# Nanobody substitutions against 1,4-dihydroxy-2-naphthoyl-CoA hydrolase

The target is 1,4-dihydroxy-2-naphthoyl-CoA hydrolase from Phycisphaerae.

Target sequence: MPNTELHRISGSLRLGRTDAAGVLYFASAFELAHEAIESYFDSCGCGLKTLLKSGPYLPIVHAEADFKSPLRTGEIFFTAIETLECSARSIAISLRLVTPNDQTIATVKIVHACIDPATGKAIDIPLSLRSRISKAK

Starting nanobody, numbered sequentially along the chain: QVQLQESGGGLVQAGGSLRLSCAASGSISSKYTWTWYRQAPGKQREWVATMRSKGKASYASSVEGRFTLSRDNAKNTVYLQMNSLKPEDTAVYYCNLANKRDLYWGQGTQVTVSS

Co-folded model of the target and the binder:
């Protein structure tokens, strides 16, 4: 079957990421999405330490989410990266928080800009970085 | 309680194939997600492939096109067919089974790919 995702990590919803009703706090969806993005970049050999040493800055310039169903304290879930699309100077990542029975908890989109740390200006995504993260066919 | 048993690991030359199996004993439902991970010495555990509860498979980019998941529901078993193996695929492969409340791990099976 065709691959519909690039990466996933598992987790259990910690109390500190819930609201007063014991369900996933809306802002925590972005923290969970970021954890999956960091994990993916690590698996590609371009994790945060590598990027800070010799790579571009990748600040987040856009984040959005849609919430489909609740996730409760202690429940097991996955954060899946479905797509990663590179433009010349940006990386758009679409993610889904899902239960193990494949019910969507939330969808998240994160867009990174690509910035030269020396000048502070937008630059093209370096070829080496693009080739490592753009394994989605 | 569910117990997972991986099998099918071994030593194989580069370019070769292996089929890993992960069999679940005990009562499981179709709502479980099966996941393969691998871990090479000195490296972080790496996601390899997931068989989602509704039957769709997804793969890490490093293995897509070479590895294929399949499931035998009658045997409560998931298979990972690994073709065109590379030395970089050398690792202990772990099977994982999850629903919303429970997460089970197998003991792992060693895959060694020689050049």
């Amino acid at each position: 079957m065709p691959n519909t995702e690039l990466h996933r990590i598992s987790g259990s919803l910690r109390l500190g990421r819930t609201d007063a009703a014991g369900v996933l706090y809306f802002a925590s969806a972005f923290e969970l999405a970021h954890e999956a993005i960091e994990s993916y970049f690590d698996s590609c050999g371009c994790g945060l330490k590598t990027l800070l040493k010799s790579g571009p800055y990748l600040p987040i310039v856009h984040a959005e989410a849609d919430f489909k169903s609740p996730l409760r304290t202690g429940e097991i879930f996955f954060t899946a990266i479905e797509t990663l699309e590179c433009s010349a100077r940006s990386i758009a990542i679409s993610l889904r928080l899902v239960t193990p029975n494949d019910q969507t908890i939330a969808t998240v989109k994160i867009v990174h800009a690509c910035i030269d740390p020396a000048t502070g200006k937008a630059i093209d995504i370096p070829l080496s970085l693009r080739s490592r993260i753009s394994k989605a066919k | 309680q569910v117990q997972l048993q991986e099998s099918g690991g071994g030593l194989v030359q580069a370019g070769g194939s292996l089929r890993l199996s992960c069999a679940a004993s005990g009562s499981i439902s179709s709502k479980y997600t099966w996941t393969w991970y691998r871990q090479a010495p000195g490296k972080q555990r790496e996601w390899v492939a997931t068989m989602r509860s509704k039957g769709k498979a997804s793969y890490a980019s490093s293995v897509e096109g070479r590895f294929t998941l399949s499931r035998d529901n009658a045997k409560n078993t998931v298979y990972l067919q690994m073709n065109s193996l590379k030395p970089e695929d050398t690792a202990v492969y772990y099977c994982n089974l999850a629903n919303k409340r429970d997460l089970y791990w197998g003991q792992g099976t060693q895959v060694t790919v020689s050049s």

Every structure and binding effect here is a computed prediction, not a laboratory measurement.

## Round 1: Y to G at position 59, A to L at position 98

Problem: What does this pair, in CDR2 and CDR3, do to predicted affinity?

Solution: It lowers it sharply. In the starting design, binder Y59 grazes target E5 and L6, and binder A98 rests on target P100. The variant has no reliable docking arrangement, and either substitution could be responsible. The starting design remains the incumbent.

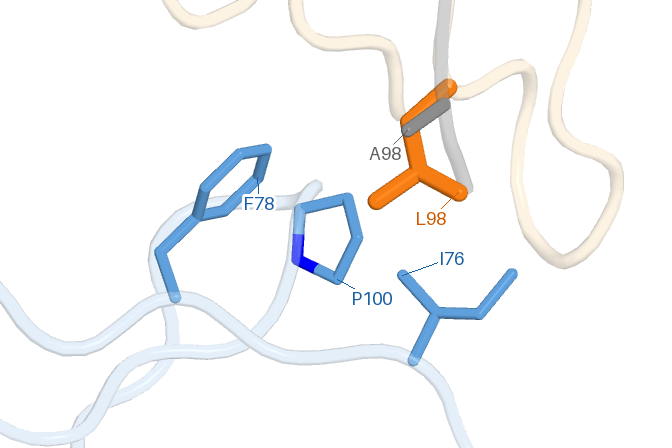
A to L at position 98, overlaid on the incumbent's pose near target I76, F78 and P100, with the old side chain gray, the new one orange and target residues blue. The close-ups each come from a single predicted structure, whose polar contacts are dashed; some don't hold up in repeat predictions, and the text doesn't count them.

## Round 2: R to H at position 101

Problem: Which direction does predicted binding move with this CDR3 substitution?

Solution: It stays about flat. The arginine only brushes target I76, and the histidine only brushes target E75 and I76. Neither seems to contribute much, and the incumbent stays.

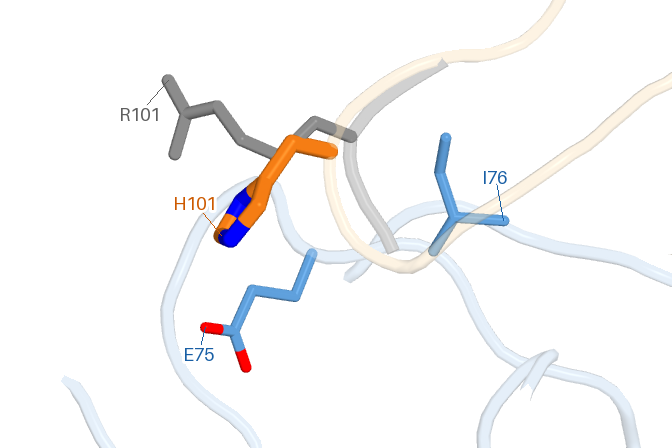
R to H at position 101, beside target E75 and I76.

## Round 3: T to A at position 35, K to R at position 56

Problem: Do these CDR1 and CDR2 substitutions reduce the binder's modelled hold?

Solution: Yes, the modelled hold weakens. Binder T35 and K56 lose their faint contacts with target F78 and M1, respectively. Binder T33 also leaves target F78, and binder T50 leaves target R8. New contacts from binder K31 and A98 apparently fail to compensate, so neither substitution is kept.

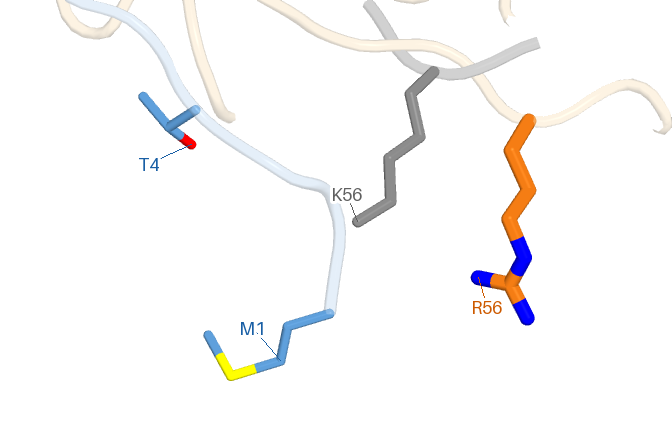
K to R at position 56, with target M1 and T4.

## Round 4: S to G at position 58

Problem: What does glycine at this CDR2 position do to predicted affinity?

Solution: It lowers it. Binder S58 hydrogen bonds to target E5 and lies against it, while glycine makes no lasting contact. Binder A98 also slips off target P100. A hydroxyl probably helps secure the target's N-terminal stretch, and the serine stays.

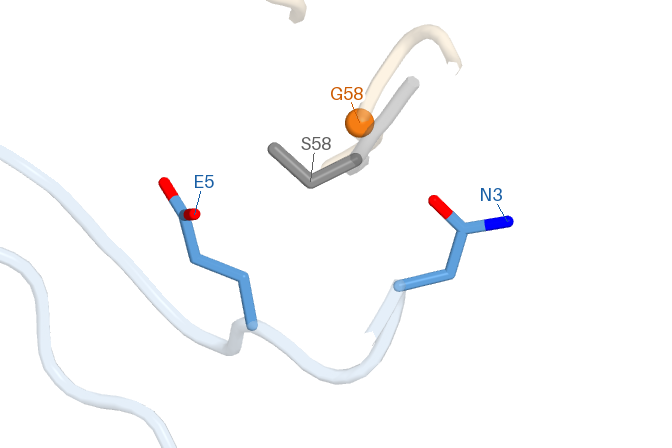
S to G at position 58, near target N3 and E5.

## Round 5: T to I at position 33

Problem: Which way does computed binding move with isoleucine in this CDR1 position?

Solution: Steeply downward. Binder T33 sits against target F78 and P100 and hydrogen bonds to the P100 backbone. With isoleucine, no convincing complex emerges. It keeps threonine's branching but adds bulk and lacks the hydroxyl, either of which may matter. The incumbent stands.

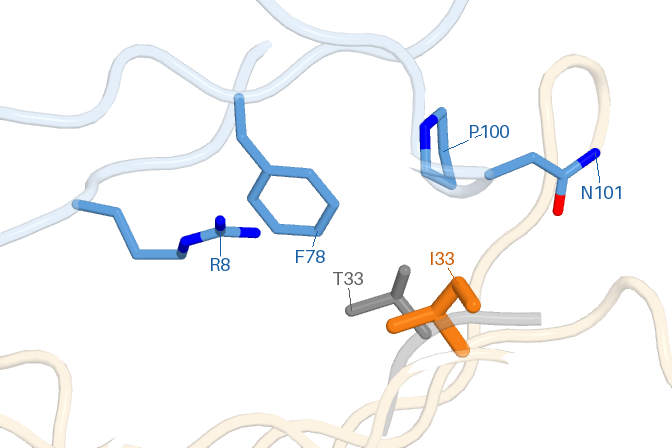
T to I at position 33, among target R8, F78, P100 and N101.

## Round 6: T to R at position 33

Problem: Does arginine at the same position loosen the predicted grip?

Solution: Yes, severely. The threonine's contacts with target F78 and P100 give way to a complex that cannot be placed with confidence. Arginine can donate hydrogen bonds, but it is probably too long for this spot, and its charge would sit near target R8. Threonine stays.

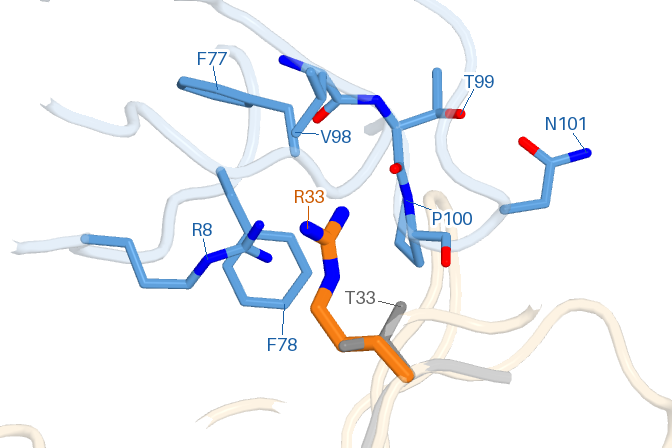
T to R at position 33, overlaid on the incumbent's pose near target R8, F78 and P100.

## Round 7: S to D at position 53, A to E at position 57

Problem: What do two acidic substitutions in CDR2 do to expected affinity?

Solution: They lower it. Binder S53 hydrogen bonds to the backbone of target N101, and binder A57 grazes target N3. Neither replacement keeps a steady contact. Binder S58 also loses its bond to target E5, although binder L103 gains contact with target I76. Repulsion from target D102 and E5 is plausible, and the pair is dropped.

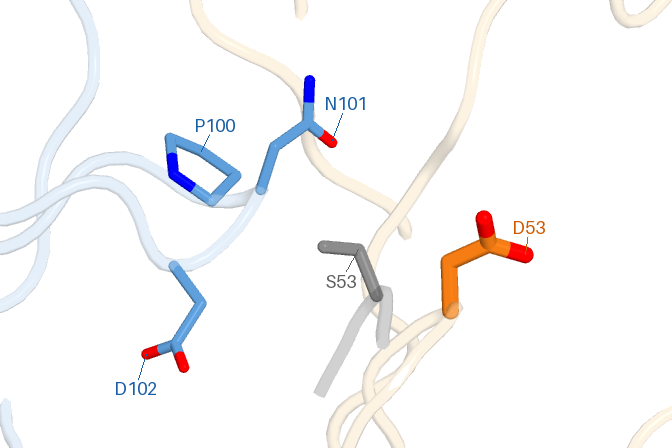
S to D at position 53, by target P100, N101 and D102.

## Round 8: R to Y at position 52, S to T at position 58

Problem: Where does predicted binding go with these two CDR2 substitutions?

Solution: Upward. Binder R52 places a positive charge close to target R8. Tyrosine hydrogen bonds to that arginine instead, keeps contact with target D102 and adds P100. At binder position 58, threonine trades serine's bond to target E5 for one to the N3 backbone.

The binder shifts: its framework Q44 now bonds to target D42, while its T50 eases off target R8. Relief of charge repulsion is a plausible explanation, though the two substitutions cannot be separated. Both enter the new incumbent.

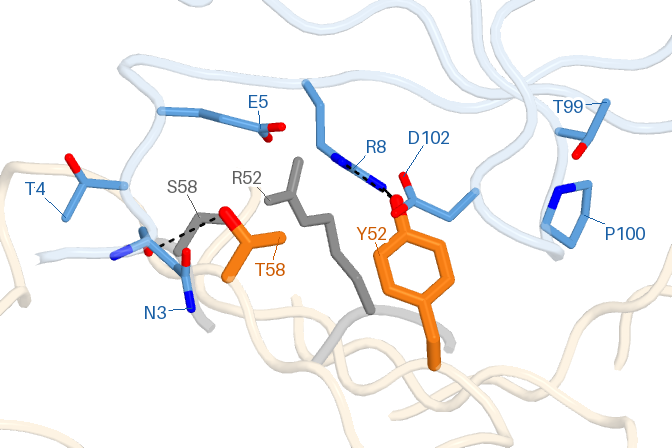
R to Y at position 52 and S to T at position 58, with target N3, E5, R8, P100 and D102.

## Round 9: Y to A at position 52, A to L at position 98

Problem: Does this CDR2 and CDR3 pair weaken the computed hold?

Solution: Yes, greatly. Alanine removes the tyrosine that engages target R8, P100 and D102, while leucine adds bulk where binder A98 skims target I76 and P100. No dependable pose results. Leucine also appears in round 1, which makes it suspect without isolating it. The incumbent remains.

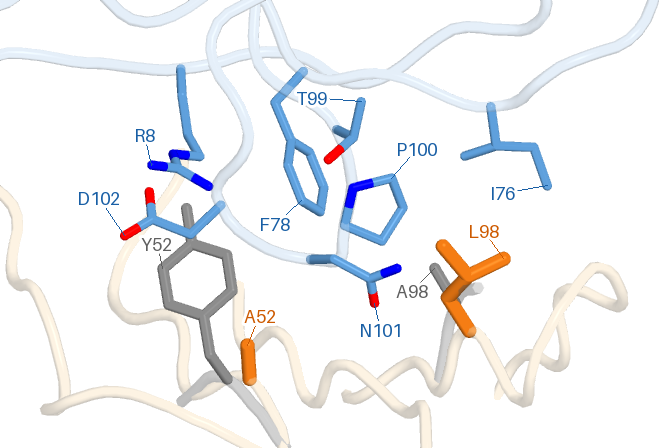
Y to A at position 52 and A to L at position 98, overlaid on the incumbent's pose near target R8, F78, P100 and D102.

## Round 10: T to W at position 50, N to M at position 99

Problem: What do these larger CDR2 and CDR3 side chains do to predicted affinity?

Solution: They lower it substantially. Binder T50 hardly reaches target R8, whereas tryptophan presses on R8 and E5 and hydrogen bonds to E5. Binder position 99 grazes target I76 and P100 either way. Despite some gains elsewhere, binder K56 loses its salt bridge to target D102, and binder T58 its bond to target N3. The large ring may displace its neighbours. Neither substitution is kept.

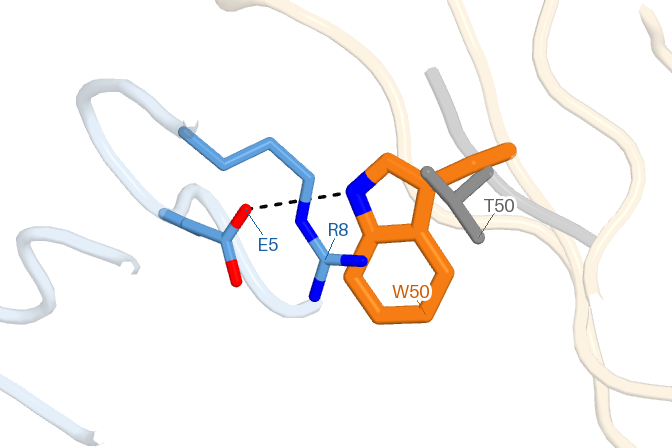
T to W at position 50, against target E5 and R8.

## Round 11: R to L at position 101, L to R at position 103

Problem: Which direction does modelled binding take when these CDR3 residues swap?

Solution: Far downward. Binder R101 and L103 both touch target I76 lightly, and L103 also brushes target S10. The variant docks differently: its L101 has no stable partner, and its R103 lies on target K135 and A136, bonding to the K135 backbone. The original light contacts don't explain so large a change. The incumbent stays.

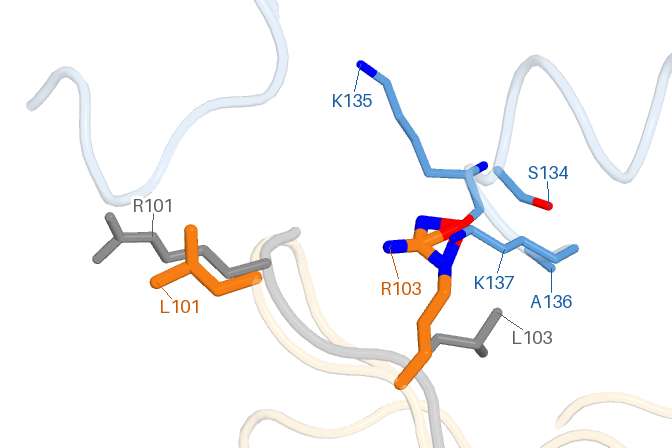
R to L at position 101 and L to R at position 103, with the earlier binder overlaid on the new pose near target K135 and A136.

## Round 12: T to M at position 33

Problem: Does methionine in this CDR1 position reduce the predicted hold?

Solution: Yes, by a wide margin. Methionine still lies on target F78 and P100, but threonine's bond to the P100 backbone disappears, as does the bond from binder Q44 to target D42. Nonpolar contact alone seems insufficient here, so threonine is retained.

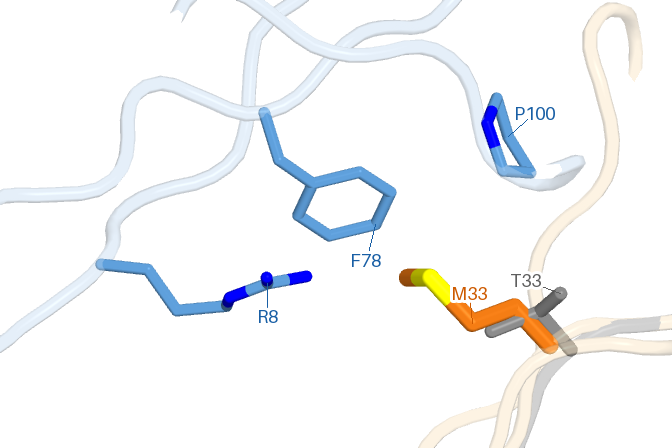
T to M at position 33, with target R8, F78 and P100.

## Round 13: T to S at position 33, Y to S at position 52

Problem: What do serines in CDR1 and CDR2 do to computed affinity?

Solution: They leave it about unchanged. Binder S33 keeps contact with target P100 but loses F78 and the hydrogen bond. Binder S52 gives up the bond to target R8 and only skims the P100 to D102 loop. Bonds to target D42 and N3 also go.

However, binder S53 gains a backbone bond with target P100 and contact with N101, and binder T58 meets target T4. Small side chains may let the loops settle differently and offset the losses. The incumbent keeps its place.

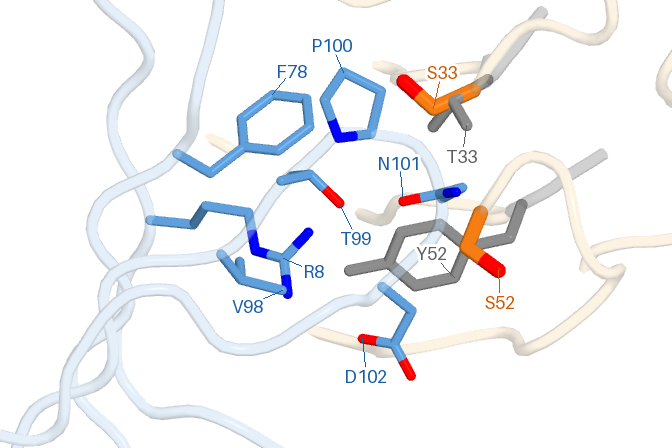
T to S at position 33 and Y to S at position 52, near target R8, F78, P100 and D102.

## Round 14: S to A at position 53, K to R at position 56

Problem: Which way does predicted binding move with this CDR2 pair?

Solution: Upward. Binder position 53 has no steady contact before or after. At binder position 56, arginine keeps lysine's salt bridge to target D102 and its proximity to the like-charged R96, while adding contact with target M1 and a bond to the P2 backbone.

Arginine's broad, hydrogen-bonding tip may link these two regions. It finds no partner in round 3, so any benefit probably depends on the surrounding substitutions and pose. Both changes join the incumbent.

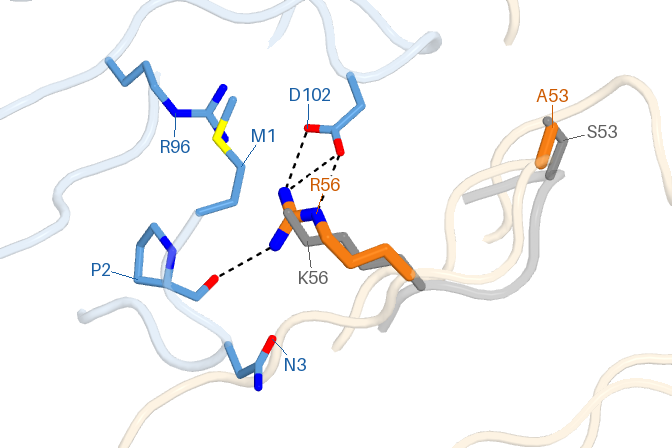
S to A at position 53 and K to R at position 56, with target M1, P2, R96 and D102.

## Round 15: K to I at position 100

Problem: Does isoleucine at this CDR3 position weaken the expected grip?

Solution: Yes, drastically. Binder K100 forms a salt bridge with target E75, lies against E75 and T99, and bonds backbone to backbone with target I76. Isoleucine yields no trustworthy pose. It cannot pair with the glutamate, and its branching may disturb the backbone fit. Lysine stays.

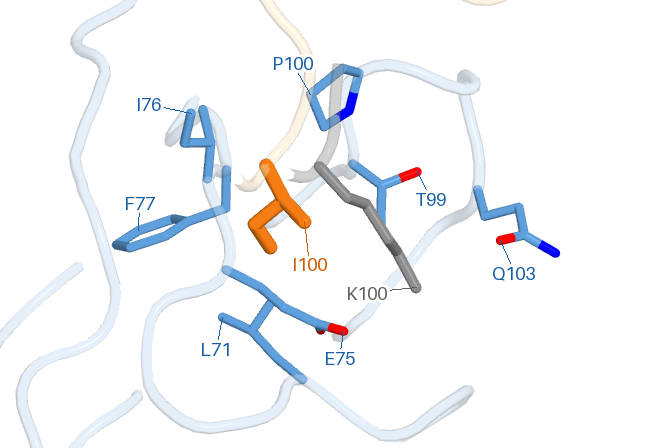
K to I at position 100, overlaid on the incumbent's pose near target E75, I76 and T99.

## Round 16: A to M at position 98

Problem: What does methionine at this CDR3 position do to predicted affinity?

Solution: It raises it. Alanine only just reaches target I76 and P100, while methionine settles against target F78 and P100. Its flexible, unbranched chain probably fits this nonpolar patch in a way that leucine may not. This variant becomes the incumbent.

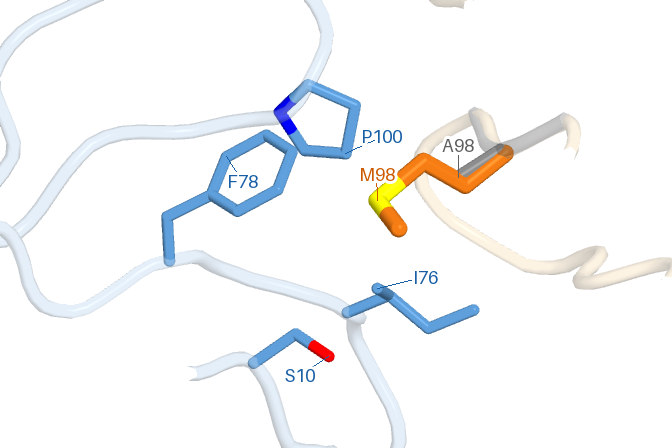
A to M at position 98, beside target I76, F78 and P100.

## Round 17: Y to R at position 52, R to F at position 56

Problem: Where does computed binding go with these CDR2 substitutions?

Solution: Sharply downward. Binder R52 gains a salt bridge to target D102 but lacks tyrosine's contacts with target R8 and P100. Binder F56 loses all of arginine's links to target M1, P2 and D102. Binder T58 picks up target T4, but the gains apparently cannot cover the losses. The incumbent stands.

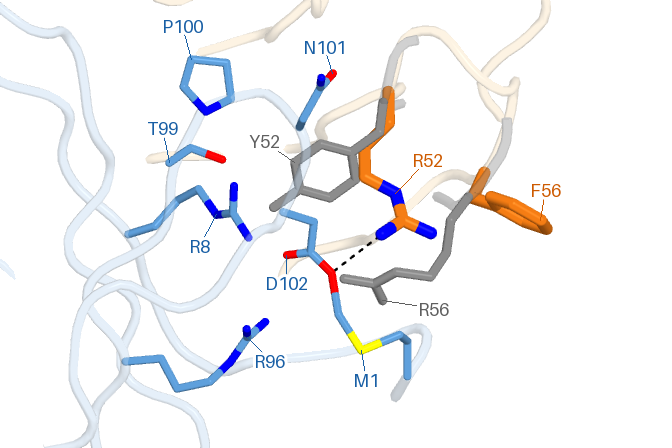
Y to R at position 52 and R to F at position 56, with target M1, R8, P100 and D102.

## Round 18: T to G at position 50

Problem: Does glycine at this CDR2 position reduce the modelled hold?

Solution: Yes, heavily. Binder T50 touches target R8 and F78 only lightly, yet glycine leaves no credible complex. Those contacts don't explain the loss, and threonine may instead support the binder's local shape. It stays.

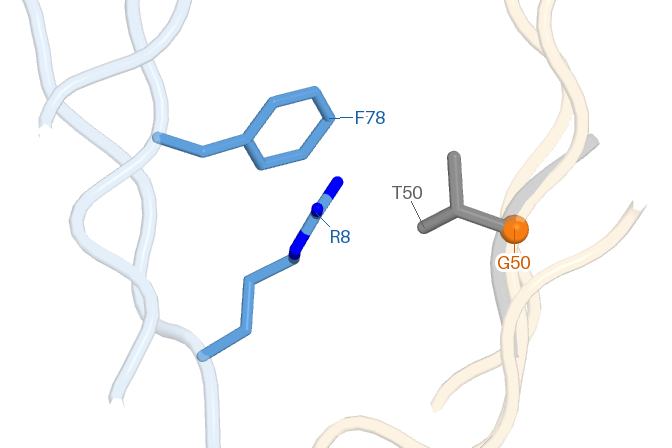
T to G at position 50, overlaid on the incumbent's pose near target R8 and F78.

## What this target wants from a binder

The best design is the incumbent from round 16, carrying Y52, A53, R56, T58 and M98. It is predicted to bind far better than the starting nanobody, with a confidently modelled interface.

Final sequence: QVQLQESGGGLVQAGGSLRLSCAASGSISSKYTWTWYRQAPGKQREWVATMYAKGRATYASSVEGRFTLSRDNAKNTVYLQMNSLKPEDTAVYYCNLMNKRDLYWGQGTQVTVSS

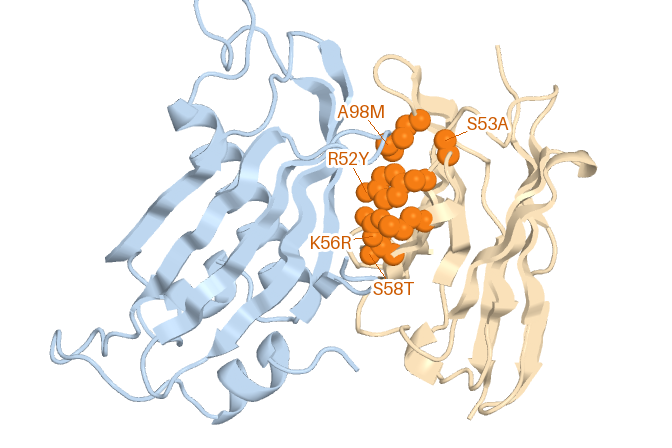
The final complex, with the target pale blue, the binder pale orange and side chains that differ from the start as orange spheres.

Around target F78 and P100, the predictions favor a small hydroxyl-bearing residue at binder position 33, beside a flexible nonpolar methionine at 98. They also favor lysine at binder position 100, pairing with target E75 while its backbone bonds to target I76.

In CDR2, they favor tyrosine at 52 facing target R8, arginine at 56 spanning target P2 and D102, and threonine at 58 against target N3 and E5, though each arrives as part of a pair. Binder Y59 and S61 bond to the target's N-terminal backbone, while the binder's framework residues W47, Q44 and E64 meet target E5, H7 and R8, D42, and T4, respectively.

The predictions argue against larger residues at binder position 33, glycine at 50 or 58, and isoleucine at 100. Paired substitutions also cast doubt on leucine at 98, tryptophan at 50, phenylalanine at 56, acidic residues at 53 and 57, and a positive charge at 52 beside target R8.